Nanobody designs against an ArsR/SmtB family transcription factor

The starting design is a 120-residue nanobody, modelled with all three CDR loops against an ArsR/SmtB family transcription factor from Verminephrobacter aporrectodeae. The structures here are computed, and each verdict reflects a prediction about the interface, with no affinity measured.

Target, possibly a single domain of the protein: MTTHHISTVAHLIGEPVRSVMLISWADGGSWPAGALAEAAGVTAQTASAHLAKLLDGGLLTVQRQGRHRYYRLAGPHVVNALESLAGVRVIGV

Starting nanobody: EVQLVESGGGLVQPGGSLRLSCTTSTSLFRIIIMGWYRQAPGKQRELVASILSSGYARYADSMKGRFTISRDNARNTVFLEMNNLTTEDTAVYYCNAYLVTSDYGSPKYWGQGTQVTVSS

Computed backbone of the complex, before any changes:
């Protein structure tokens, strides 16, 4: 992972709406866009835009189940990164 | 401070049913996702079921069709209905929750657990 890749990933997960949405996958689950929109308190249109950015950034995968698309974290590396960030102290010297 | 209190565990015969409850000290609409996990002696804690604030639920594959998770936002309570129990379901069952109220530290909270024992 290069310095530019880290900056790109940090920007993707640091956006206020996206950071709240990421909590929905804390258990490793898979959810449709409507569930994620409601959980984050945003419109379906707004949720779709954020999901697209996370997907394009490689942080999510998506699968069709019937008429709906279900989103999940791309793999254990993403889960581990998010859990590690949740444990980071705010202040370093 | 968020507190999670589980109840409804106990001893049940194989084929029996139990309903677990987890009551929170804060409104469930502030909690993005809640889950039930279980841990048998000598085993790792594993997911049983989880539910989003929107009401969408998911289950571990081995629990499909036997367990139902639901939430009652008016009573700040999440439930796990367990049917057709077997001795392999014997474990301590834990409620957990993730919420958005903390800018620092862990956003994750665990209950103390409730024992479920399936024995003839």
């Amino acid at each position: 992972m290069t310095t530019h890749h880290i900056s790109t990933v940090a920007h993707l997960i640091g956006e206020p709406v996206r950071s709240v949405m990421l909590i929905s996958w804390a258990d490793g689950g898979s959810w449709p866009a409507g569930a994620l929109a409601e959980a984050a308190g945003v419109t379906a249109q707004t949720a779709s835009a954020h999901l697209a950015k996370l997907l394009d950034g490689g942080l999510l995968t998506v699968q069709r189940q019937g008429r709906h698309r279900y989103y999940r974290l791309a793999g254990p590396h993403v889960v581990n990164a998010l859990e590690s960030l949740a444990g980071v102290r705010v202040i370093g010297v | 401070e968020v507190q999670l209190v589980e109840s409804g565990g106990g001893l049940v015969q194989p084929g029996g049913s139990l309903r677990l409850s987890c009551t929170t000290s804060t409104s469930l609409f502030r909690i993005i996702i809640m889950g039930w996990y279980r841990q048998a002696p000598g085993k790792q804690r594993e997911l049983v079921a989880s539910i989003l604030s929107s009401g969408y639920a998911r289950y571990a594959d081995s629990m499909k069709g036997r367990f139902t998770i639901s939430r009652d936002n008016a009573r700040n309570t999440v439930f796990l209905e367990m049917n057709n129990l077997t001795t392999e379901d014997t474990a301590v069952y834990y409620c957990n929750a993730y919420l958005v109220t903390s800018d620092y530290g862990s956003p994750k909270y665990w209950g103390q657990g409730t024992q479920v024992t399936v024995s003839s």

Numbering runs sequentially along each chain, not by an antibody scheme. The nanobody's Ile32 and Ile33 (CDR1) and Tyr98 and Val100 (CDR3) cover a helix and the following loop, from target Val20 to Asp27. In CDR2, Ser50 and Arg58 bond to target Asp27, Leu52 and Tyr56 both lie against target Trp31 and Ala35, and Ser54 meets target Glu38. Every swap is in the nanobody, and each design is compared with the parent sequence, the best so far.

Design 1. With I32F and S54Y, the design ranks far worse. Ile32 rests on target Ile23 in the parent and Ser54 on target Glu38, but the variant has no reliable placement. Two added aromatic rings may crowd these helices.

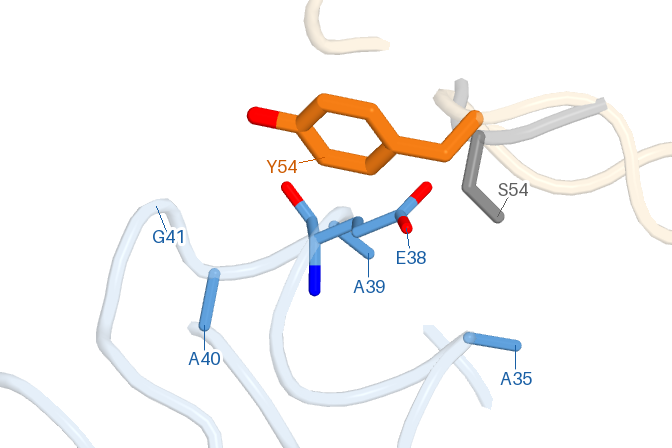
S54Y, overlaid on the parent's pose near target Ala35, Glu38 and Ala39, with the old side chain gray, the new one orange and target residues blue. Only one of the repeated predictions is pictured each time, with dashes for its possible hydrogen bonds; the discussion ignores those that don't recur across predictions.

Design 2. I32L and G105K together are expected to hurt. The first moves the branch point of the side chain facing target Ile23; the second puts a long, charged residue where glycine grazes target Ala86. The predicted complex is too uncertain to show which matters.

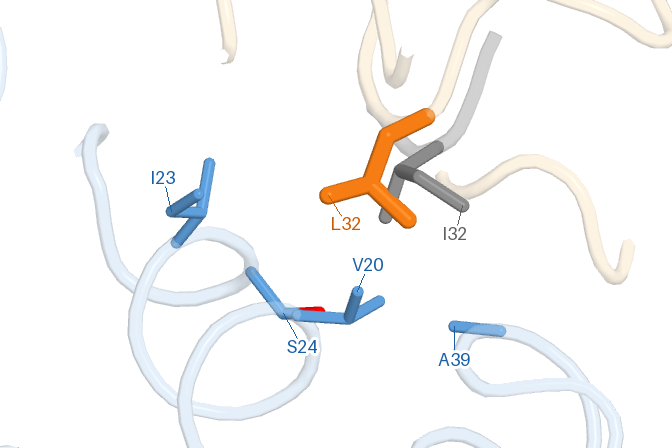
I32L beside target Val20, Ile23 and Ser24.

Design 3. The pair L52M and R58Q ranks worse. In the parent, Leu52 sits among target Ser24, Trp31 and Ala35, while Arg58 forms a salt bridge and a backbone hydrogen bond with target Asp27. No dependable pose emerges, but neutral glutamine cannot make that salt bridge, a plausible cost.

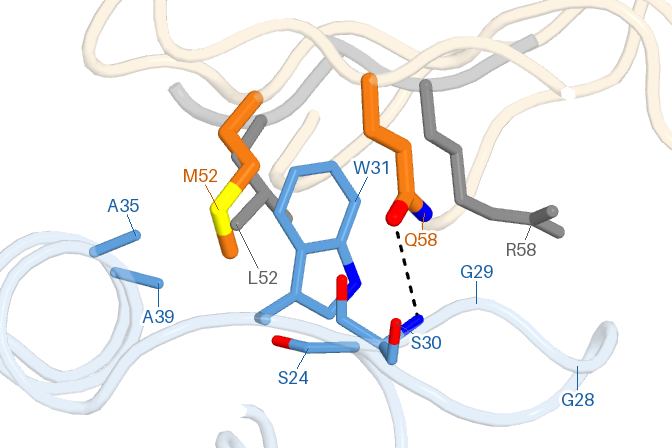
R58Q and L52M near target Ser24, Gly29, Trp31 and Ala35.

Design 4. Combining S50F and Y56W gives an expected weaker binder. Phenylalanine lacks the hydroxyl that Ser50 offers target Asp27, and tryptophan enlarges the ring lying over target Trp31, Pro32 and Ala35. The docking is uncertain, and either swap could be responsible.

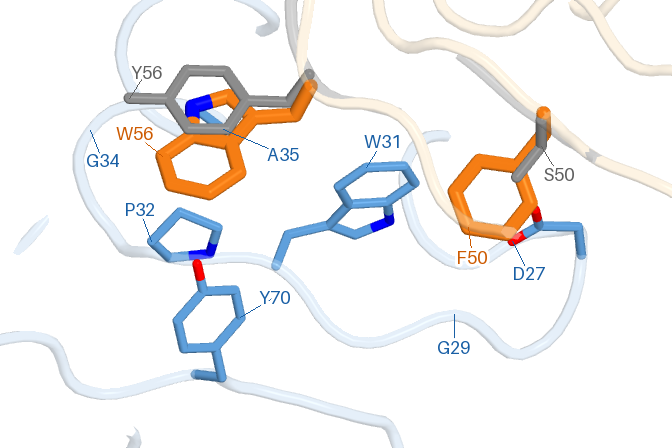
Y56W and S50F, overlaid on the parent's pose near target Asp27, Trp31 and Pro32.

Design 5. L52R with S53A ranks far worse. Ser53 only brushes target Ala39, whereas Leu52 occupies a largely nonpolar patch by target Trp31 and Ala35. Burying a charge there seems the likelier problem, though the model settles on no clear arrangement.

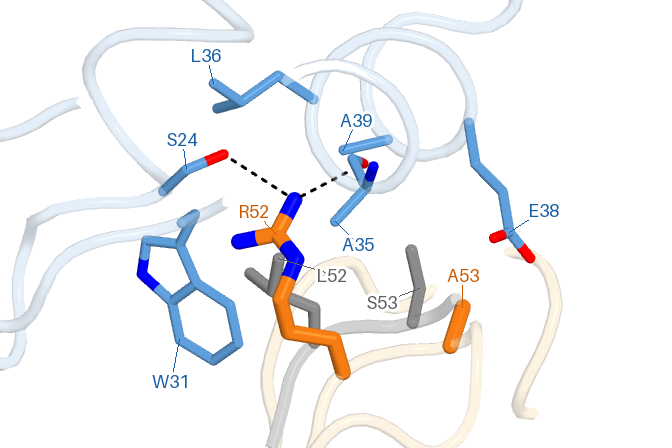
L52R and S53A near target Trp31, Ala35 and Ala39.

Design 6. S54G and Y56W yield a design expected to be a much stronger binder. Trp56 keeps tyrosine's contacts with target Trp31, Pro32 and Ala35, extends to Gly34 and hydrogen-bonds to Glu38. Gly54 largely withdraws from that glutamate, perhaps making room for the indole, and Ile32 gains target Val20. The result casts suspicion on Phe50 in design 4, although tryptophan may need Gly54. Both swaps enter the parent sequence.

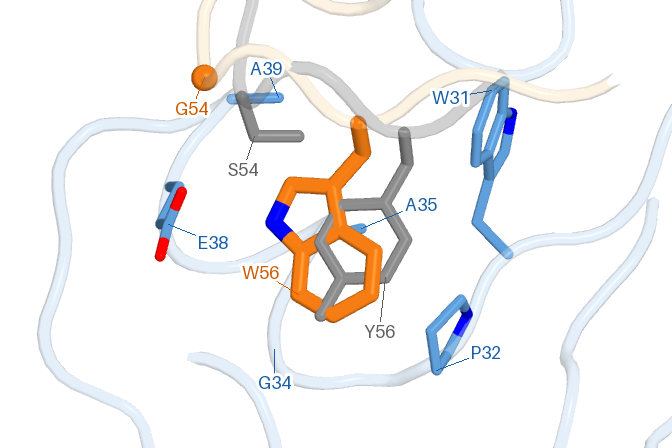
Y56W and S54G beside target Trp31, Pro32, Gly34 and Glu38.

Design 7. With I33L and W56F, the ranking is about the same. Phe56 covers the same surface as tryptophan but cannot hydrogen-bond to target Glu38. Leu33 keeps target Asp27 and loses Ile23, while the nanobody's Arg30 gains a bond to the backbone of target Ala39. Gains and losses may cancel, and the parent stays.

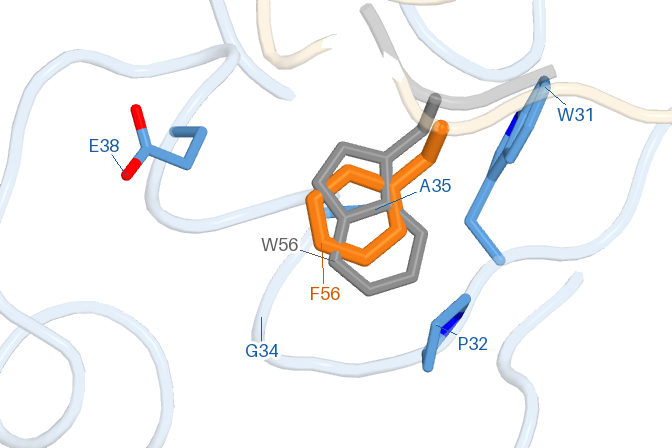
W56F against target Trp31, Pro32 and Glu38.

Design 8. S53A and Y98R leave the ranking essentially unchanged. Arg98 preserves tyrosine's contacts with target Ile23 and Ala26 and adds a salt bridge to Glu83; Ala53, like serine, makes little contact. Elsewhere, Leu52 gains target Ala39 and Tyr104 loses target Val90. The extra charge pair brings no net benefit here, and neither swap is kept.

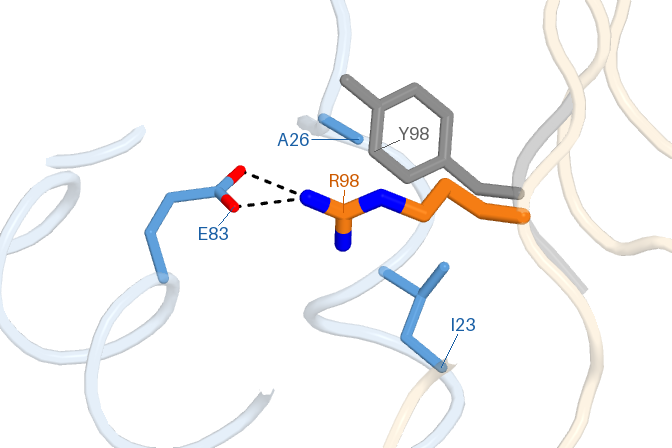
Y98R with target Ile23, Ala26 and Glu83.

Design 9. The swaps I33R and G105S are expected to hurt badly. Ile33 lies against target Ile23 and Asp27, and Gly105 skims target Ala86. Arginine might seem a partner for the aspartate, but the variant cannot be placed with confidence. Its bulk may not fit, or serine may constrain CDR3.

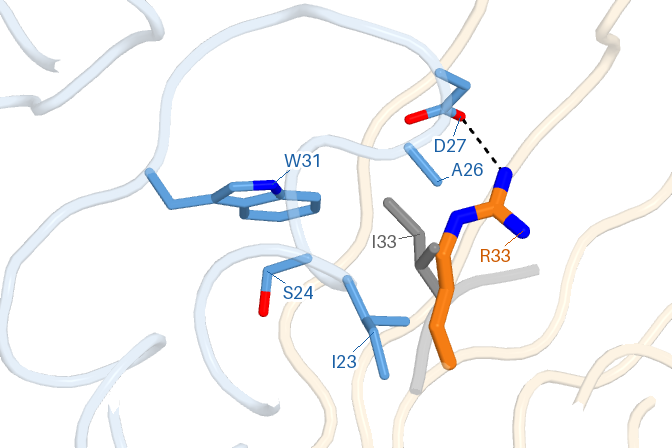
I33R near target Ile23, Ala26 and Asp27.

Design 10. A design carrying I32T and A57P ranks far worse. Smaller, more polar Thr32 keeps target Ile23 but trades Val20 for Ser24, and Tyr104 loses target Val90. Pro57 touches target Trp31 as lightly as alanine does. Reduced hydrophobic contact could explain the drop, as could proline straining the CDR2 backbone.

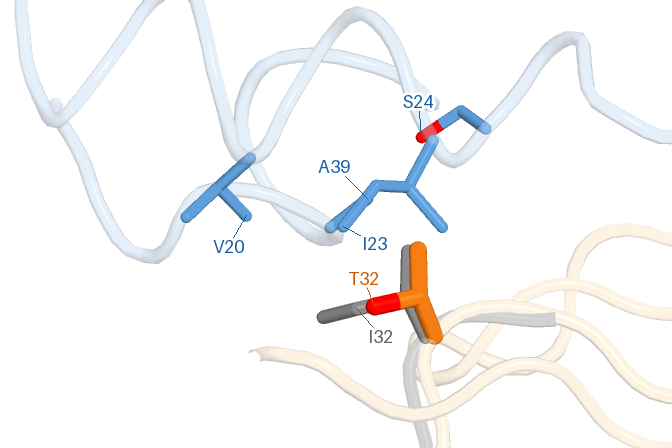
I32T beside target Val20, Ile23 and Ser24.

Design 11. I32F paired with Y104M is expected to be a much weaker binder. The parent holds Ile32 against target Val20 and Ile23, and Tyr104 against target Val90; the variant has no trustworthy pose. Phe32 is shared with design 1, suggesting that a ring fits poorly here, though it is never tested alone.

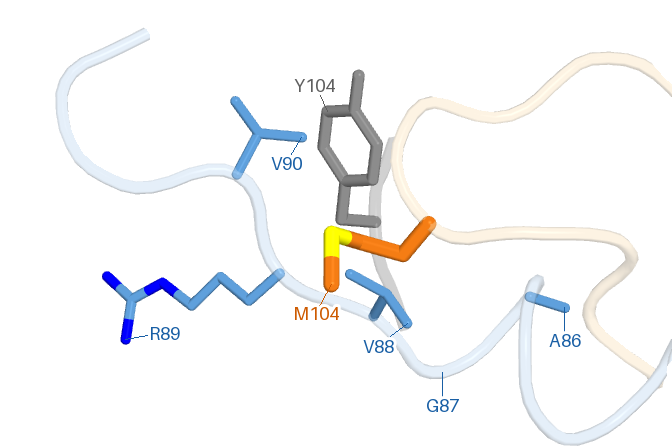
Y104M, overlaid on the parent's pose near target Ala86, Arg89 and Val90.

Design 12. I33L and M34S are expected to help. Leu33 shifts from target Ile23 to Ala26 while staying against Asp27. Neither methionine nor serine at position 34 touches the target consistently, so any effect there is probably indirect. Since I33L also appears in the neutral design 7, the contacts do not settle the credit. Both swaps carry forward.

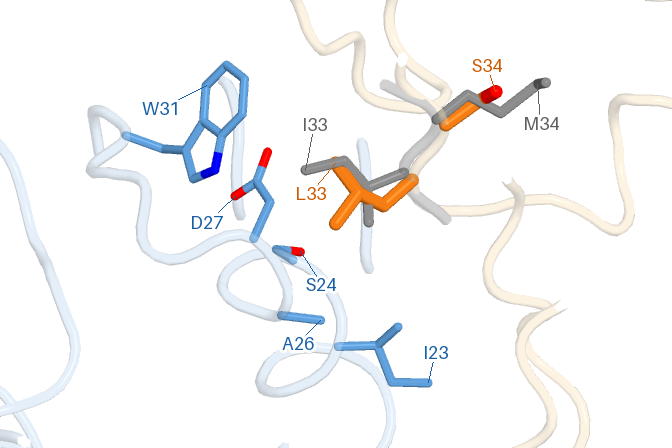
I33L and M34S, with target Ile23, Ala26 and Asp27.

Design 13. Swapping in I32L and R58K ranks far worse. Leu32 touches the same target residues as isoleucine. Lys58 retains the salt bridge to target Asp27 and contact with Trp31, but loses the Asp27 backbone bond and Gly29. With design 3, this suggests that arginine's broad guanidinium group offers more than charge, although Leu32 also features in the lower-ranked design 2.

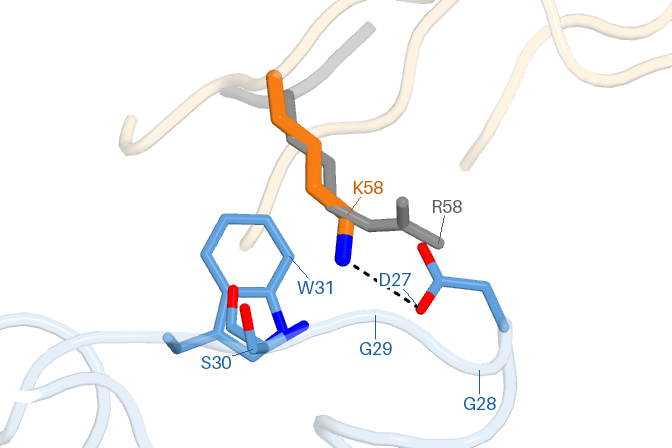
R58K beside target Asp27, Gly29 and Trp31.

Design 14. S50R plus L52D is expected to hurt severely. Arginine replaces the small hydrogen-bond partner of target Asp27, and aspartate puts a charge where leucine meets target Trp31, Ala35 and Ala39. The binding geometry is unresolved, but crowding and charge burial are both plausible.

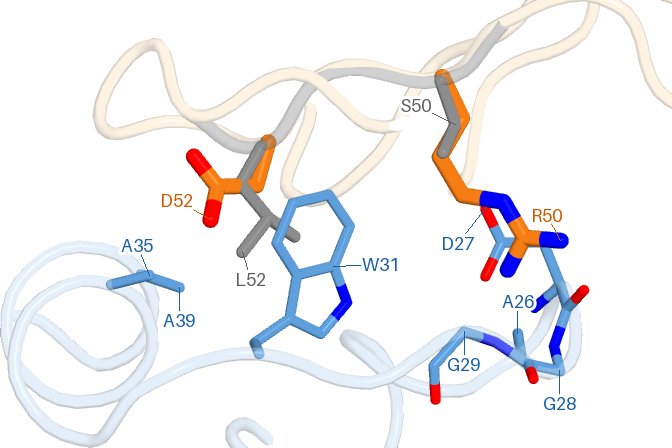
L52D and S50R, overlaid on the parent's pose near target Asp27, Trp31 and Ala35.

Design 15. With S53R and G105N, the design ranks better. Where serine only skirts target Glu38 and Ala39, Arg53 settles against Ala39 and hydrogen-bonds to its backbone, including a bond between the two main chains. Asn105 gives up glycine's faint contact with target Ala86. The contacts point toward Arg53 securing the end of this helix, though the swaps are not separated. Both join the parent sequence.

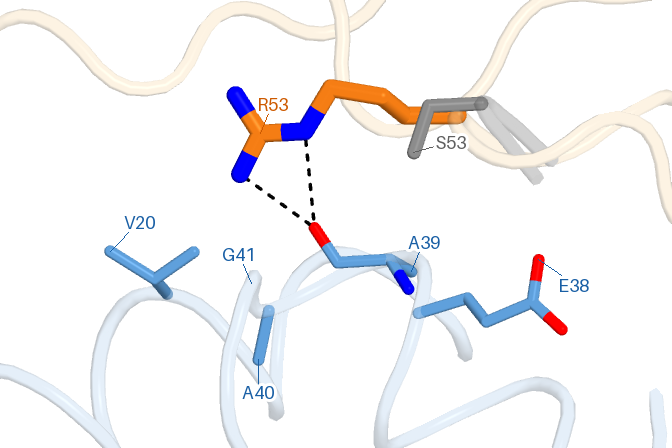
S53R near target Glu38, Ala39 and Ala40.

Design 16. S50V and R53K make an expected weaker binder. Val50 touches target Trp31 but cannot hydrogen-bond to Asp27, and Lys53 loses the bonds to target Ala39 despite keeping the charge. Arg58 moves its backbone bond from target Asp27 to Ser30, while Tyr98 and Val100 lose target Ile23 and Val20, respectively, suggesting a wider shift.

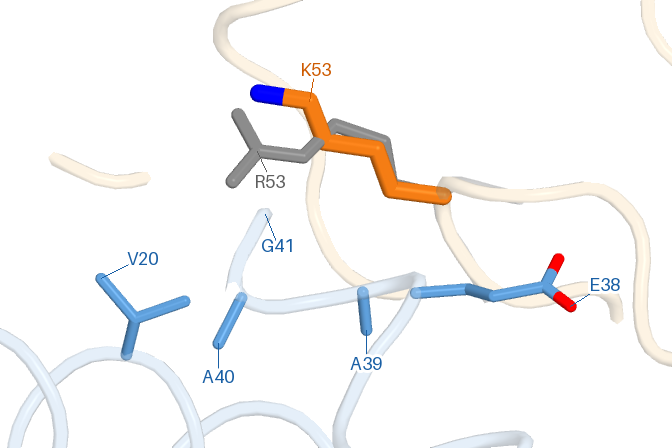
R53K near target Glu38, Ala39 and Ala40.

Design 17. The combination of R53Q and G54T ranks far worse. Gln53 has only a glancing contact with target Ala39, and Thr54 presses on target Glu38. Leu52 loses target Ala39, Val100 loses target Val20, and Arg58 loses its bond to the target Asp27 backbone. Removing arginine's bonds while filling the space at glycine may displace CDR2.

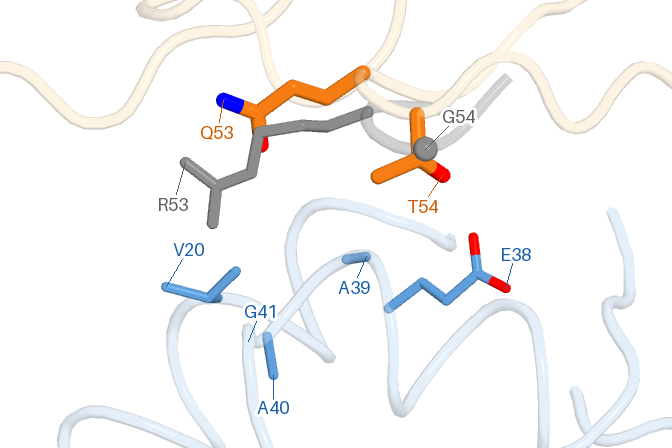
R53Q and G54T beside target Glu38 and Ala39.

Design 18. L52F and R53A are expected to weaken binding greatly, with no credible pose to inspect. Alanine removes the long side chain lying along target Ala39, and phenylalanine may overfill leucine's site by target Trp31 and Ala35. Ala53 is tolerated in design 8, but there it replaces serine, so either swap could matter here.

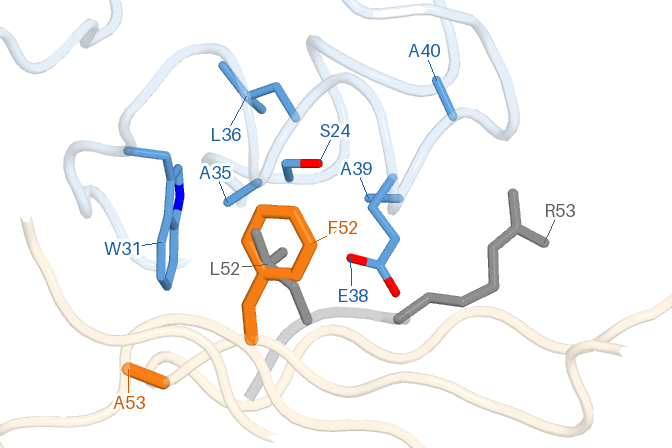
L52F and R53A near target Trp31, Ala35 and Ala39.

Design 15 is the best overall. It carries I33L, M34S, S53R, S54G, Y56W and G105N, ranks far better than the start and has a confidently predicted interface.

Final nanobody: EVQLVESGGGLVQPGGSLRLSCTTSTSLFRIILSGWYRQAPGKQRELVASILRGGWARYADSMKGRFTISRDNARNTVFLEMNNLTTEDTAVYYCNAYLVTSDYNSPKYWGQGTQVTVSS

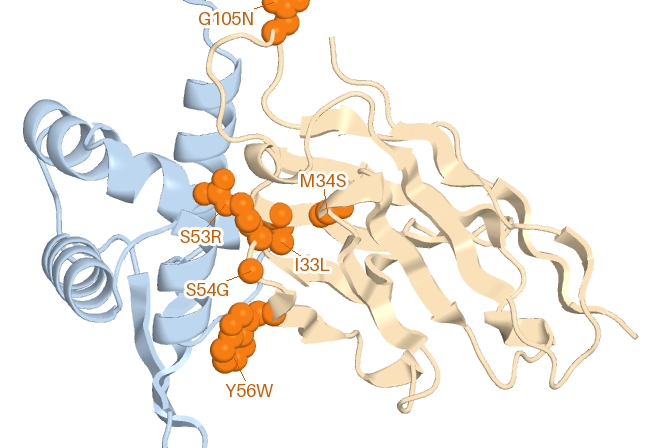
The whole final complex, with the target pale blue, the nanobody pale orange and side chains that differ from the start as orange spheres.

The predictions favor a binder that combines close nonpolar contact with a few well-placed polar bonds. In CDR2, that means Leu52 against target Trp31, Ala35 and Ala39, and a large aromatic at position 56, with tryptophan also reaching target Glu38 and glycine beside it at 54. Small, polar Ser50 and Arg58 hold target Asp27, while Arg53 engages target Ala39. Along target Val20 to Asp27, the favored residues are Ile32, Leu33 and Val100, with tyrosine or arginine at 98.

The predictions disfavor charge or an aromatic ring at nanobody position 52, bulk at 50 and 54, arginine at 33, the tested replacements for Ile32, and lysine or glutamine in place of Arg53 or Arg58. Because every swap comes in a pair, these preferences remain inferences, best supported where several designs agree.